# Side-chain changes in an antibody Fv modelled against a staphylococcal EIIB domain

The target was the PTS EIIB type-3 domain of the lactose-specific EIICB component from Staphylococcus epidermidis.

Target sequence: QTNVLVLCAGGGTSGLLANALNKAAEEYEVPVKAAAGGYGAHMDIMKDYQLIILAPQVASNFEDIKQDTDRLGIKLAKTEGAQYIKLTRDGEAALEFVKQQFNN

Starting Fv: VH: QVQLVQSGAEVKKPGASVKVSCKAFGYTFTNQNMHWVRQAPGQGLEWVGWIAPSSGYANYAQKFQGRVTMTRDTSISTAYMELSRLRSDDTAVYYCARNEEGYDGLDIWGQGTMVTVSS VL: DIQMTQSPSSVSASVGDRVTIACRASESIYMFPNWYQQRPGKAPQLLIYATDYLQSGVPSRFSGSGSGTDFTLTINSLQPEDFATYYCQQEWNEPYTFGGGTKLEIK

Predicted starting complex, target first:
Amino acid sequence: QTNVLVLCAGGGTSGLLANALNKAAEEYEVPVKAAAGGYGAHMDIMKDYQLIILAPQVASNFEDIKQDTDRLGIKLAKTEGAQYIKLTRDGEAALEFVKQQFNN
Amino acid sequence: QVQLVQSGAEVKKPGASVKVSCKAFGYTFTNQNMHWVRQAPGQGLEWVGWIAPSSGYANYAQKFQGRVTMTRDTSISTAYMELSRLRSDDTAVYYCARNEEGYDGLDIWGQGTMVTVSS
Amino acid sequence: DIQMTQSPSSVSASVGDRVTIACRASESIYMFPNWYQQRPGKAPQLLIYATDYLQSGVPSRFSGSGSGTDFTLTINSLQPEDFATYYCQQEWNEPYTFGGGTKLEIK
Repeated sequence: QTNVLVLCAGGGTSGLLANALNKAAEEYEVPVKAAAGGYGAHMDIMKDYQLIILAPQVASNFEDIKQDTDRLGIKLAKTEGAQYIKLTRDGEAALEFVKQQFNN
Repeated sequence: QVQLVQSGAEVKKPGASVKVSCKAFGYTFTNQNMHWVRQAPGQGLEWVGWIAPSSGYANYAQKFQGRVTMTRDTSISTAYMELSRLRSDDTAVYYCARNEEGYDGLDIWGQGTMVTVSS
Repeated sequence: DIQMTQSPSSVSASVGDRVTIACRASESIYMFPNWYQQRPGKAPQLLIYATDYLQSGVPSRFSGSGSGTDFTLTINSLQPEDFATYYCQQEWNEPYTFGGGTKLEIK
């Protein structure tokens, strides 16, 4: 099972992507489970996840988080505004995005 | 079923502090962020900040930085907002409100706590 | 801070009318405004989140649209219970600012 954490600023938009992922994962029987969280609040729970996706408004924190995710063996991805909108509204695209993070 | 119940109205003098409580019912308190929003009489809504109940991590609007402290007690499913060095323009109804689980937006609001600051 | 500008500040309408309320952000919030209804003396209630997702239990006569900086709340076939104040809010960047509100009054 792949646990995915979607982070945004203060609990904003990350729930939409997490929900899109979970609905698509159920529909396509893919072993992905996503949760939403706010940047900063993630410090206590990030080790429970295999992938962290940064929403665009916190993407600038990528380098700061990367040191911790590399140390813990957690994959880290950031998103852009238009890309993020697409992923929140197209669960199949969201699953493909997640799958791509584990290639290479 | 799901509800947020706030402490009662407060009357304070300028320079004092106020601490408003918000008790959660009907859901797992630690799973969702709690926001605080205020509304001065006859005015619109103003976002104050949020707290993650699981960790206690909080973030505040810049205008309140240094005067507001958000805390919680997970054993009684209660969030708190304390505002110090009160001024007359802090007179407002203070709401707690949670994010909807799995979705954005503030889906459940407390009933509001009127804080009146007068000399 | 992202400013949210609502228009009109008030509107008079009759039951059965179609009402449109506009909200403009000072910079792009992509598709992440929310809309709230507040009846006098009550806490706000979420109507629509992320532009056009209708909150559970909200009647289908409410709808939202827009992208970028320009967003619209539409109420089709206005009902007596819809006379209230409406607020937009952006949830893109902190602080999560609200619009100034639009008061919908019975004509």

All structures and outcomes were computed predictions, with nothing measured in a laboratory. Numbering is sequential along each chain. Binder residues are labelled VH or VL, and unlabelled residues belong to the target.

The site centred on the glycine-rich loop from A9 to G11 and the following helix, which carries G12, T13, L16 and N19. In the starting Fv, CDR-H3 lay along this helix, while CDR-H2 reached G10 and G40. VL covered L16, P56, Q57 and a helical face running from G81 to R89. Each mutant was made from, and compared with, the best design so far, called the parent sequence.

## 1. VH 55 and VL 52

With S to T at position 55 of VH and D to R at position 52 of VL, predicted binding deteriorated sharply. VH S55 had grazed A41 and D44, and VL D52 had formed a salt bridge with R89. The mutant could not be placed reliably on the target. Repulsion between the arginines was plausible, but neither change was isolated, and both were dropped.

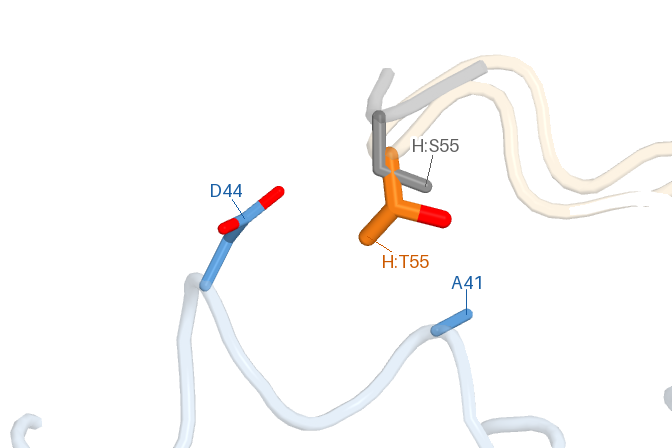
VH S to T at position 55, overlaid on the parent pose, with the old side chain gray, the new one orange and target A41 and D44 blue. These views use one predicted model apiece and draw its polar contacts as dashes; the discussion ignores those that don't recur across predictions.

## 2. VH 33 and VH 104

The mutant with N to H at position 33 and D to P at position 104 of VH gained predicted affinity. VH H33 packed against G10, which the asparagine had only brushed. VH P104 gave up the aspartate's hydrogen bond to the T13 backbone but still lay against G12, T13 and L16, while VL F32 lost contact with I85. Closer packing or a stiffer CDR-H3 may have helped. This mutant became the parent sequence.

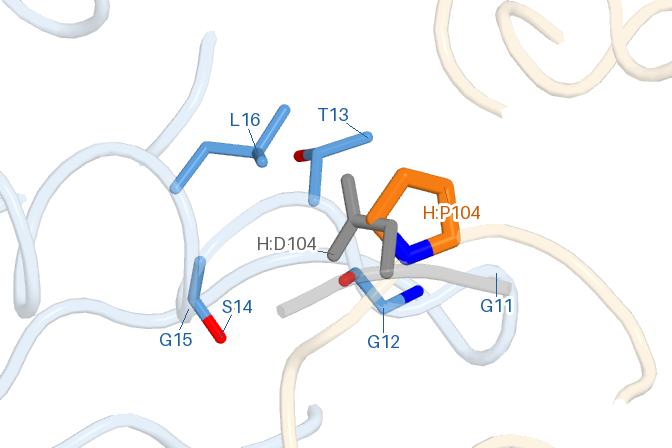
VH D to P at position 104, beside target G11 through L16.

## 3. VH 54

With S to H at position 54 of VH, the Fv was predicted to bind less tightly than the parent sequence. The serine had scarcely reached A41, whereas the histidine hydrogen-bonded to D44. The added bond did not explain the loss, and serine was retained.

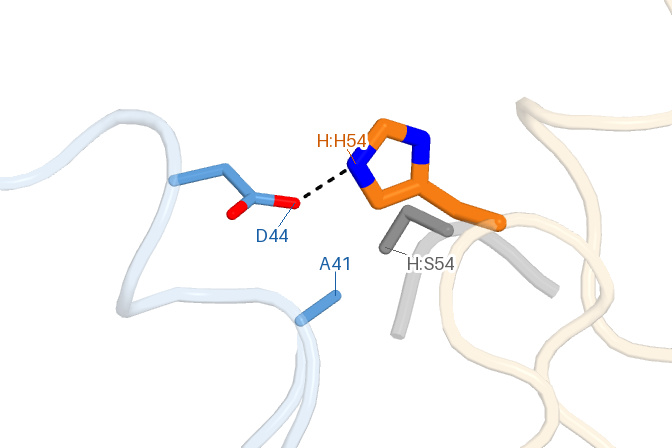
VH S to H at position 54, with target A41 and D44.

## 4. VL 91

Predicted binding held steady after E to P at position 91 of VL. The glutamate had skimmed G11, G12, T13 and Q57, and the compact proline settled against G11. VL F32 regained I85 and VL Y96 hydrogen-bonded to the G10 backbone, but VH H33 lost its G10 packing. These shifts may have cancelled out. The change was not kept.

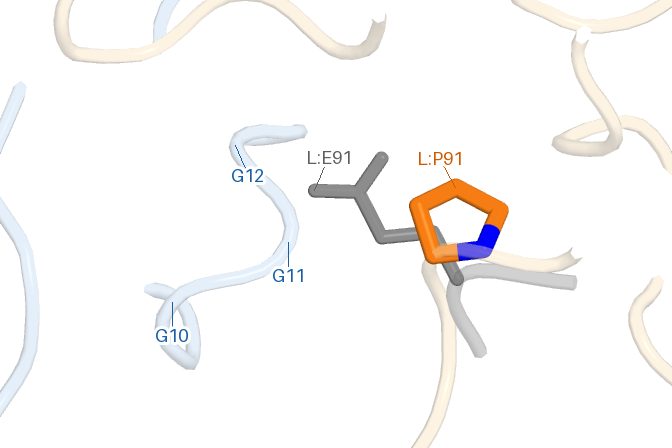
VL E to P at position 91, with target G10, G11 and G12.

## 5. VL 52

The mutant with D to Y at position 52 of VL kept its predicted affinity. The salt bridge to R89 gave way to a glancing contact, and the VL A50 backbone also released R89. Packing shifted elsewhere, with VH A52 meeting G40 and VH P104 leaving L16. The salt bridge appeared dispensable here, although the parent sequence stayed unchanged.

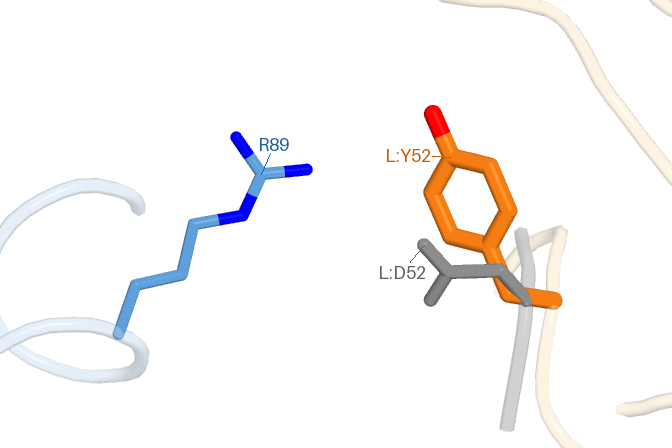
VL D to Y at position 52, with target R89.

## 6. VH 103

After Y to R at position 103 of VH, modelled binding was about as tight as in the parent sequence. The arginine lost the ring's packing against G15 and L16 but preserved a backbone-to-backbone hydrogen bond with G12. New contacts from VL F32 to I85 and VL Y96 to G10 may have compensated. Tyrosine was retained.

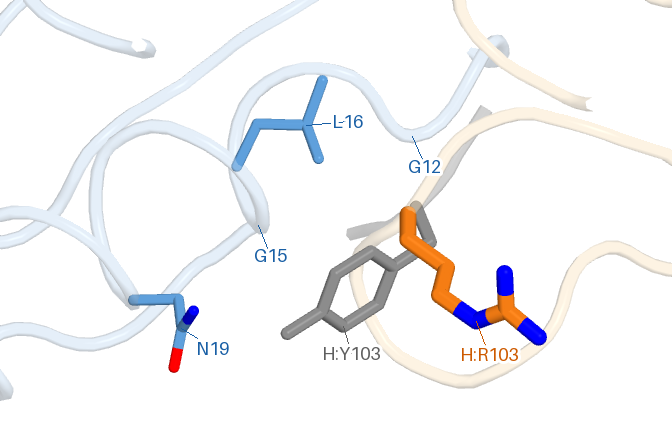
VH Y to R at position 103, with target G12, G15, L16 and N19.

## 7. VH 33 and VH 105

With H to T at position 33 and G to N at position 105 of VH, computed binding deteriorated. VH T33 replaced ring packing against G10 with a hydrogen bond to its backbone. Neither residue at VH 105 touched the target consistently, so any effect there was probably through loop shape. Neither change was carried forward.

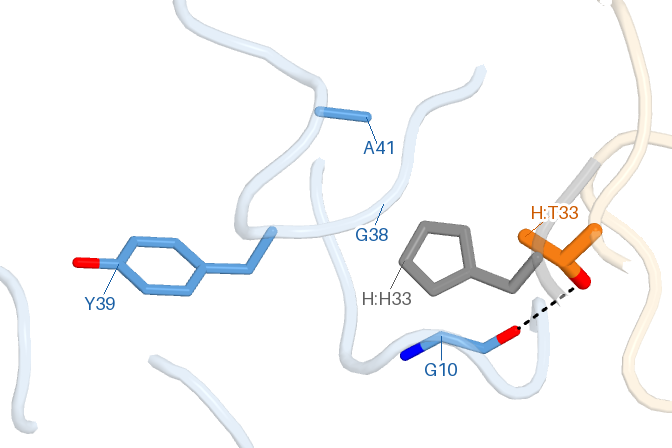
VH H to T at position 33, with target G10, G38, Y39 and A41.

## 8. VH 104

The mutant with P to T at position 104 of VH lost predicted affinity. Threonine covered G12, T13 and L16 as proline had, and hydrogen bonds to N19 and G10 appeared elsewhere. The contacts therefore did not account for the loss. Proline, which was retained, may have helped by restricting the loop backbone.

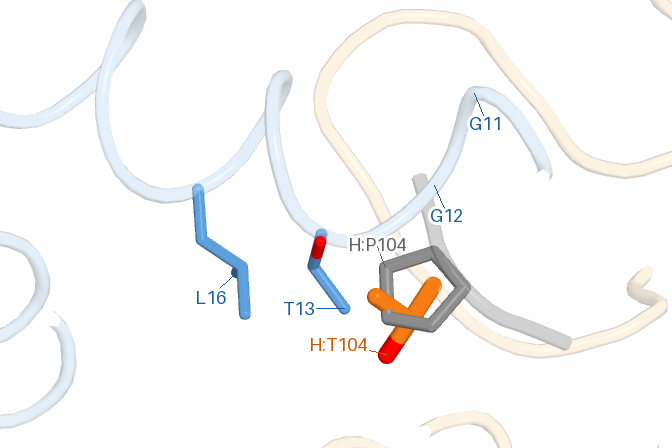
VH P to T at position 104, with target G11, G12, T13 and L16.

## 9. VH 102

With G to Y at position 102 of VH, the Fv was predicted to bind more tightly than the parent sequence. The glycine had made backbone-to-backbone hydrogen bonds with S14 and G15. Tyrosine extended these to T13 and packed against C8 and the strand residues A36, G37 and G38, although VH H33 left G10. Such small residues probably left room for a flat ring. This mutant became the parent sequence.

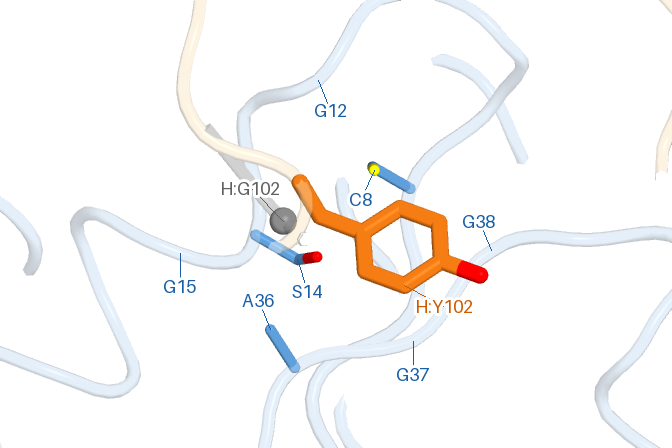
VH G to Y at position 102, with target C8, S14, G15 and A36 through G38.

## 10. VH 99 and VH 104

Predicted binding weakened after N to D at position 99 and P to N at position 104 of VH. VH D99 hydrogen-bonded to the G11 backbone, where the asparagine had only grazed G10 and G12. VH N104 kept T13 but lost G12 and L16, and the CDR-H2 aromatics left G10 and G40. Lost packing may have outweighed the new bond, and the pair was discarded.

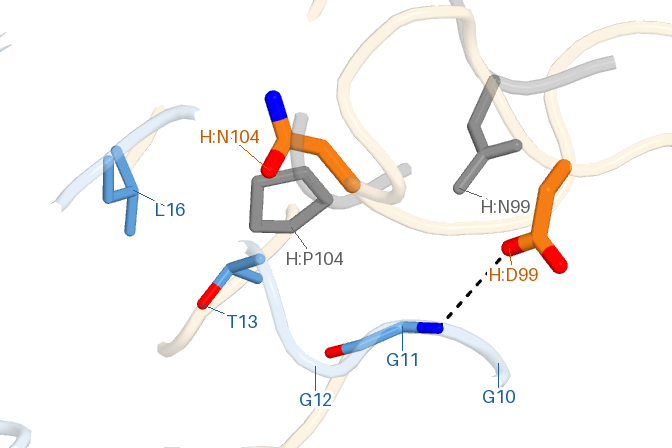
VH N to D at position 99 and P to N at position 104, with target G10 through T13 and L16.

## 11. VH 33 and VH 104

The mutant with H to Y at position 33 and P to W at position 104 of VH suffered a large loss of predicted affinity. VH H33 had packed against G38 and hydrogen-bonded to the Y39 backbone, while VH P104 had rested on the helix. No dependable pose emerged, so crowding by the larger rings remained a conjecture. The parent sequence stood.

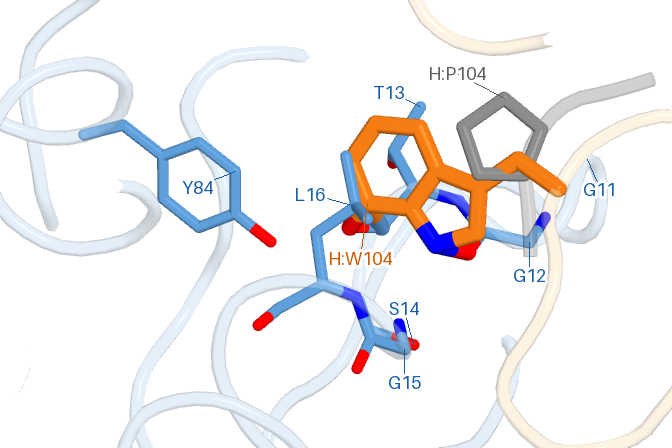
VH P to W at position 104, with target G11 through L16 and Y84.

## 12. VL 30 and VL 31

With Y to T at position 30 and M to W at position 31 of VL, modelled binding was less tight than in the parent sequence. VL Y30 had covered G81, A82 and I85, whereas threonine hardly reached G81. VL W31 kept the methionine's contact with I85 but not with R89. Reduced coverage of this helix was a likely cause, and both changes were dropped.

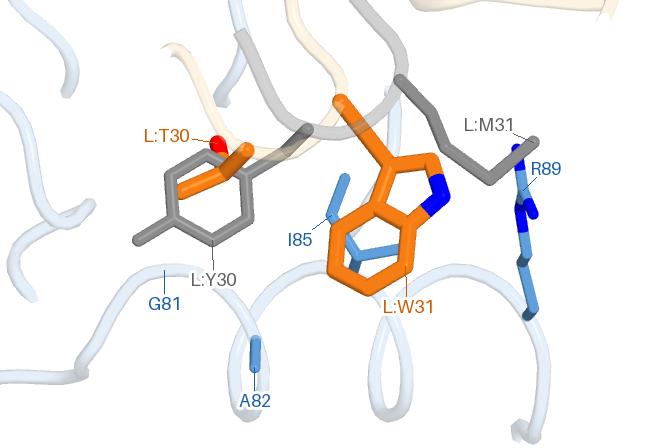
VL Y to T at position 30 and M to W at position 31, with target G81, A82, I85 and R89.

## 13. VH 103 and VH 104

Computed binding deteriorated after Y to S at position 103 and P to Y at position 104 of VH. The serine merely brushed G12 and G15, where the ring had packed against G15 and L16. VH Y104 kept only T13 of the proline's partners. VL Y49 picked up L16, apparently without making up the difference. Neither change was kept.

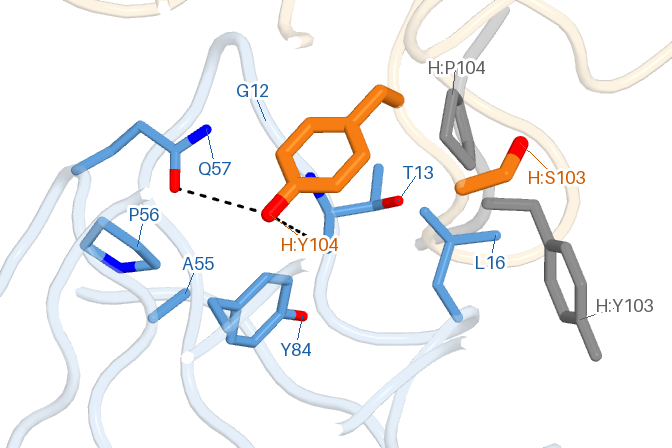
VH Y to S at position 103 and P to Y at position 104, with target G12, T13, L16 and nearby residues.

## 14. VH 104 and VL 50

The mutant with P to G at position 104 of VH and A to W at position 50 of VL fell steeply in predicted affinity. VL A50 had hydrogen-bonded to R89 through its backbone. The tryptophan instead took over the proline's place on G12, T13 and L16, while VH G104 made no lasting contact. VH Y102 lost its backbone bonds to T13 and S14, suggesting that CDR-H3 had been displaced. The pair was rejected.

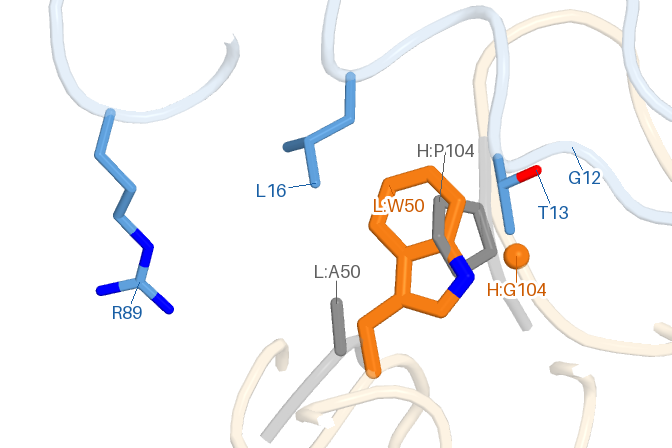
VH P to G at position 104 and VL A to W at position 50, with target G12, T13, L16 and R89.

## 15. VH 35 and VL 50

With H to Q at position 35 of VH and A to I at position 50 of VL, the Fv was expected to bind less tightly than the parent sequence. Glutamine preserved the histidine's hydrogen bond to the G10 backbone. VL I50 traded a backbone bond to R89 for packing against L16, while VH P104 and VL Y53 lost L16 and the VL D52 salt bridge broke. The isoleucine may have crowded its neighbours, though it was not tested alone. Both changes were dropped.

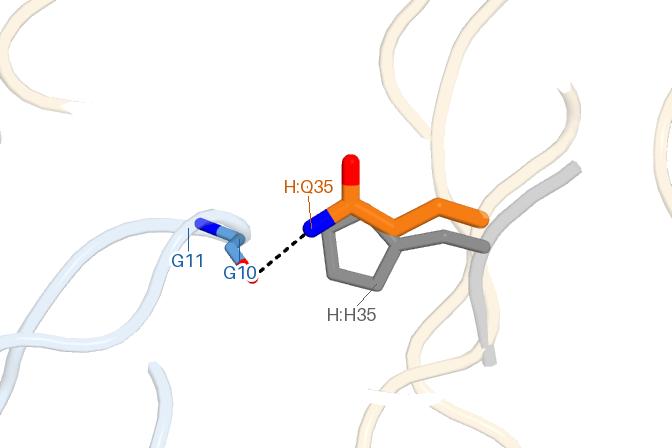
VH H to Q at position 35, with target G10 and G11.

## 16. VH 54

Predicted binding held steady when S to H at position 54 of VH was repeated in the parent sequence carrying VH Y102. The serine had lightly touched A41 and D44, and the histidine both hydrogen-bonded to and packed against D44. VH H33 shifted its packing from G38 to G10. Engaging D44 again brought no benefit, and serine stayed.

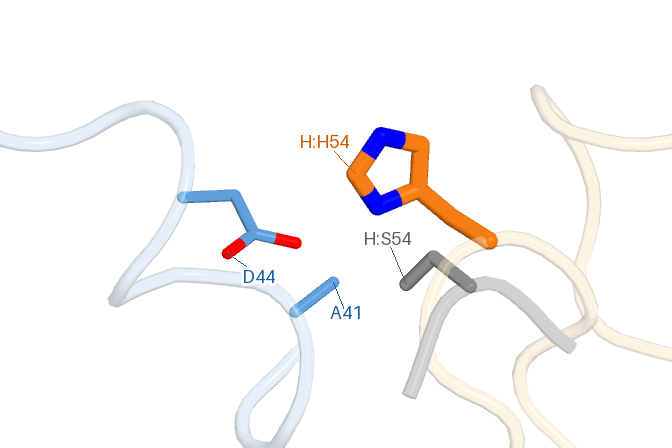
VH S to H at position 54, beside target A41 and D44.

## 17. VL 91

The mutant with E to Y at position 91 of VL lost much of its predicted affinity. In this parent sequence, the glutamate packed against G11 and hydrogen-bonded to the G12 backbone. Tyrosine made only glancing contacts, VH H35 lost its bond to G10, and VH Y102 lost C8 and T13. Since proline had been tolerated earlier, bulk seemed a likelier cause than lost charge. Glutamate was retained.

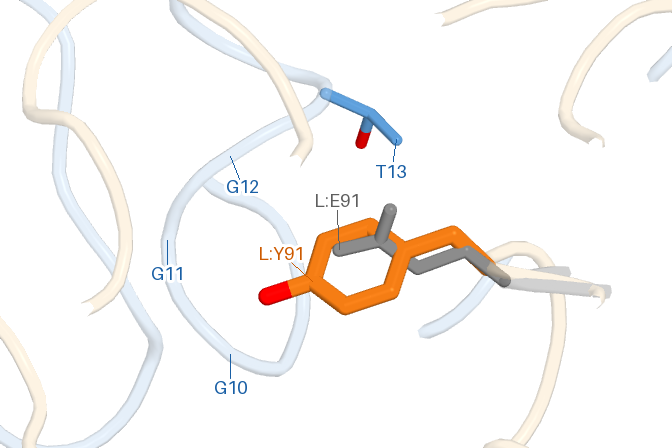
VL E to Y at position 91, with target G10 through T13.

## 18. VH 102 and VL 94

With Y to F at position 102 of VH and E to L at position 94 of VL, predicted binding improved greatly. VH F102 packed against A18 and N19, replacing the tyrosine's strand contacts and backbone bonds. VL L94 packed against A9, which the glutamate had only skimmed. VH W50 moved from G10 to G38 and A41, and VH H33 hydrogen-bonded to the G38 backbone. The less polar side chains may have suited these alanine surfaces and reseated the Fv, but their effects were not separated. Both changes were kept.

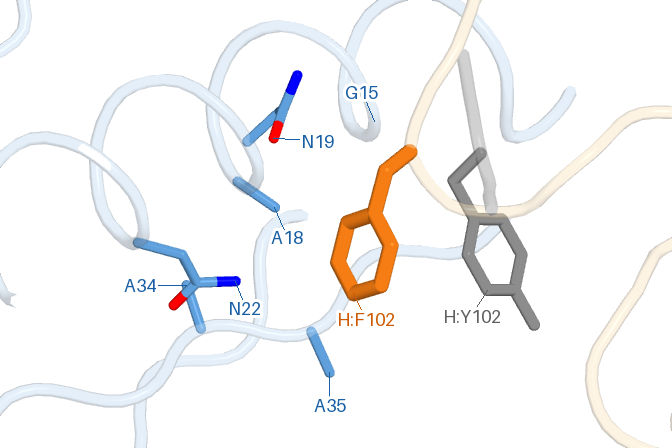
VH Y to F at position 102, with the old binder overlaid on the new pose near target G15, A18, N19 and N22.

## The resulting design

Mutant 18 was the best overall, with far stronger predicted binding than the starting Fv. It differed from the start by VH H33, VH F102, VH P104 and VL L94.

Final Fv: VH: QVQLVQSGAEVKKPGASVKVSCKAFGYTFTNQHMHWVRQAPGQGLEWVGWIAPSSGYANYAQKFQGRVTMTRDTSISTAYMELSRLRSDDTAVYYCARNEEFYPGLDIWGQGTMVTVSS VL: DIQMTQSPSSVSASVGDRVTIACRASESIYMFPNWYQQRPGKAPQLLIYATDYLQSGVPSRFSGSGSGTDFTLTINSLQPEDFATYYCQQEWNLPYTFGGGTKLEIK

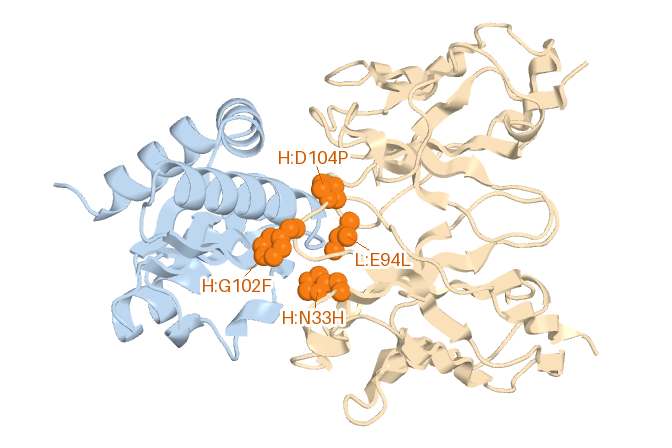
The final complex, with the target pale blue, the binder pale orange and side chains that differ from the start as orange spheres.

## What the target wanted from a binder

The predictions favored close packing over the target's small residues. At VH 102, tyrosine outperformed glycine, and the best combination paired phenylalanine there, against A18 and N19, with leucine at VL 94, against A9. At VH 104 they favored compact, rigid proline against G12 and L16, and every mutant that replaced it fared worse.

Around this core, VH H33, VH W50 and VH Y57 presented rings to the stretch from G38 to A41, and VH E101 bonded to the A36 backbone. Aromatic or hydrophobic side chains at VL 30, 31, 32, 53 and 92 covered L16, P56 and the helix bearing I85. VL D52 paired with R89, although tyrosine was tolerated there.

The predictions disfavored a bulky ring at VL 91. On the weaker evidence of paired changes, they also argued against enlarging VL A50, shrinking VL Y30 or placing a positive charge opposite R89. An added hydrogen bond, such as that from VH 54 to D44, was not enough to improve predicted binding.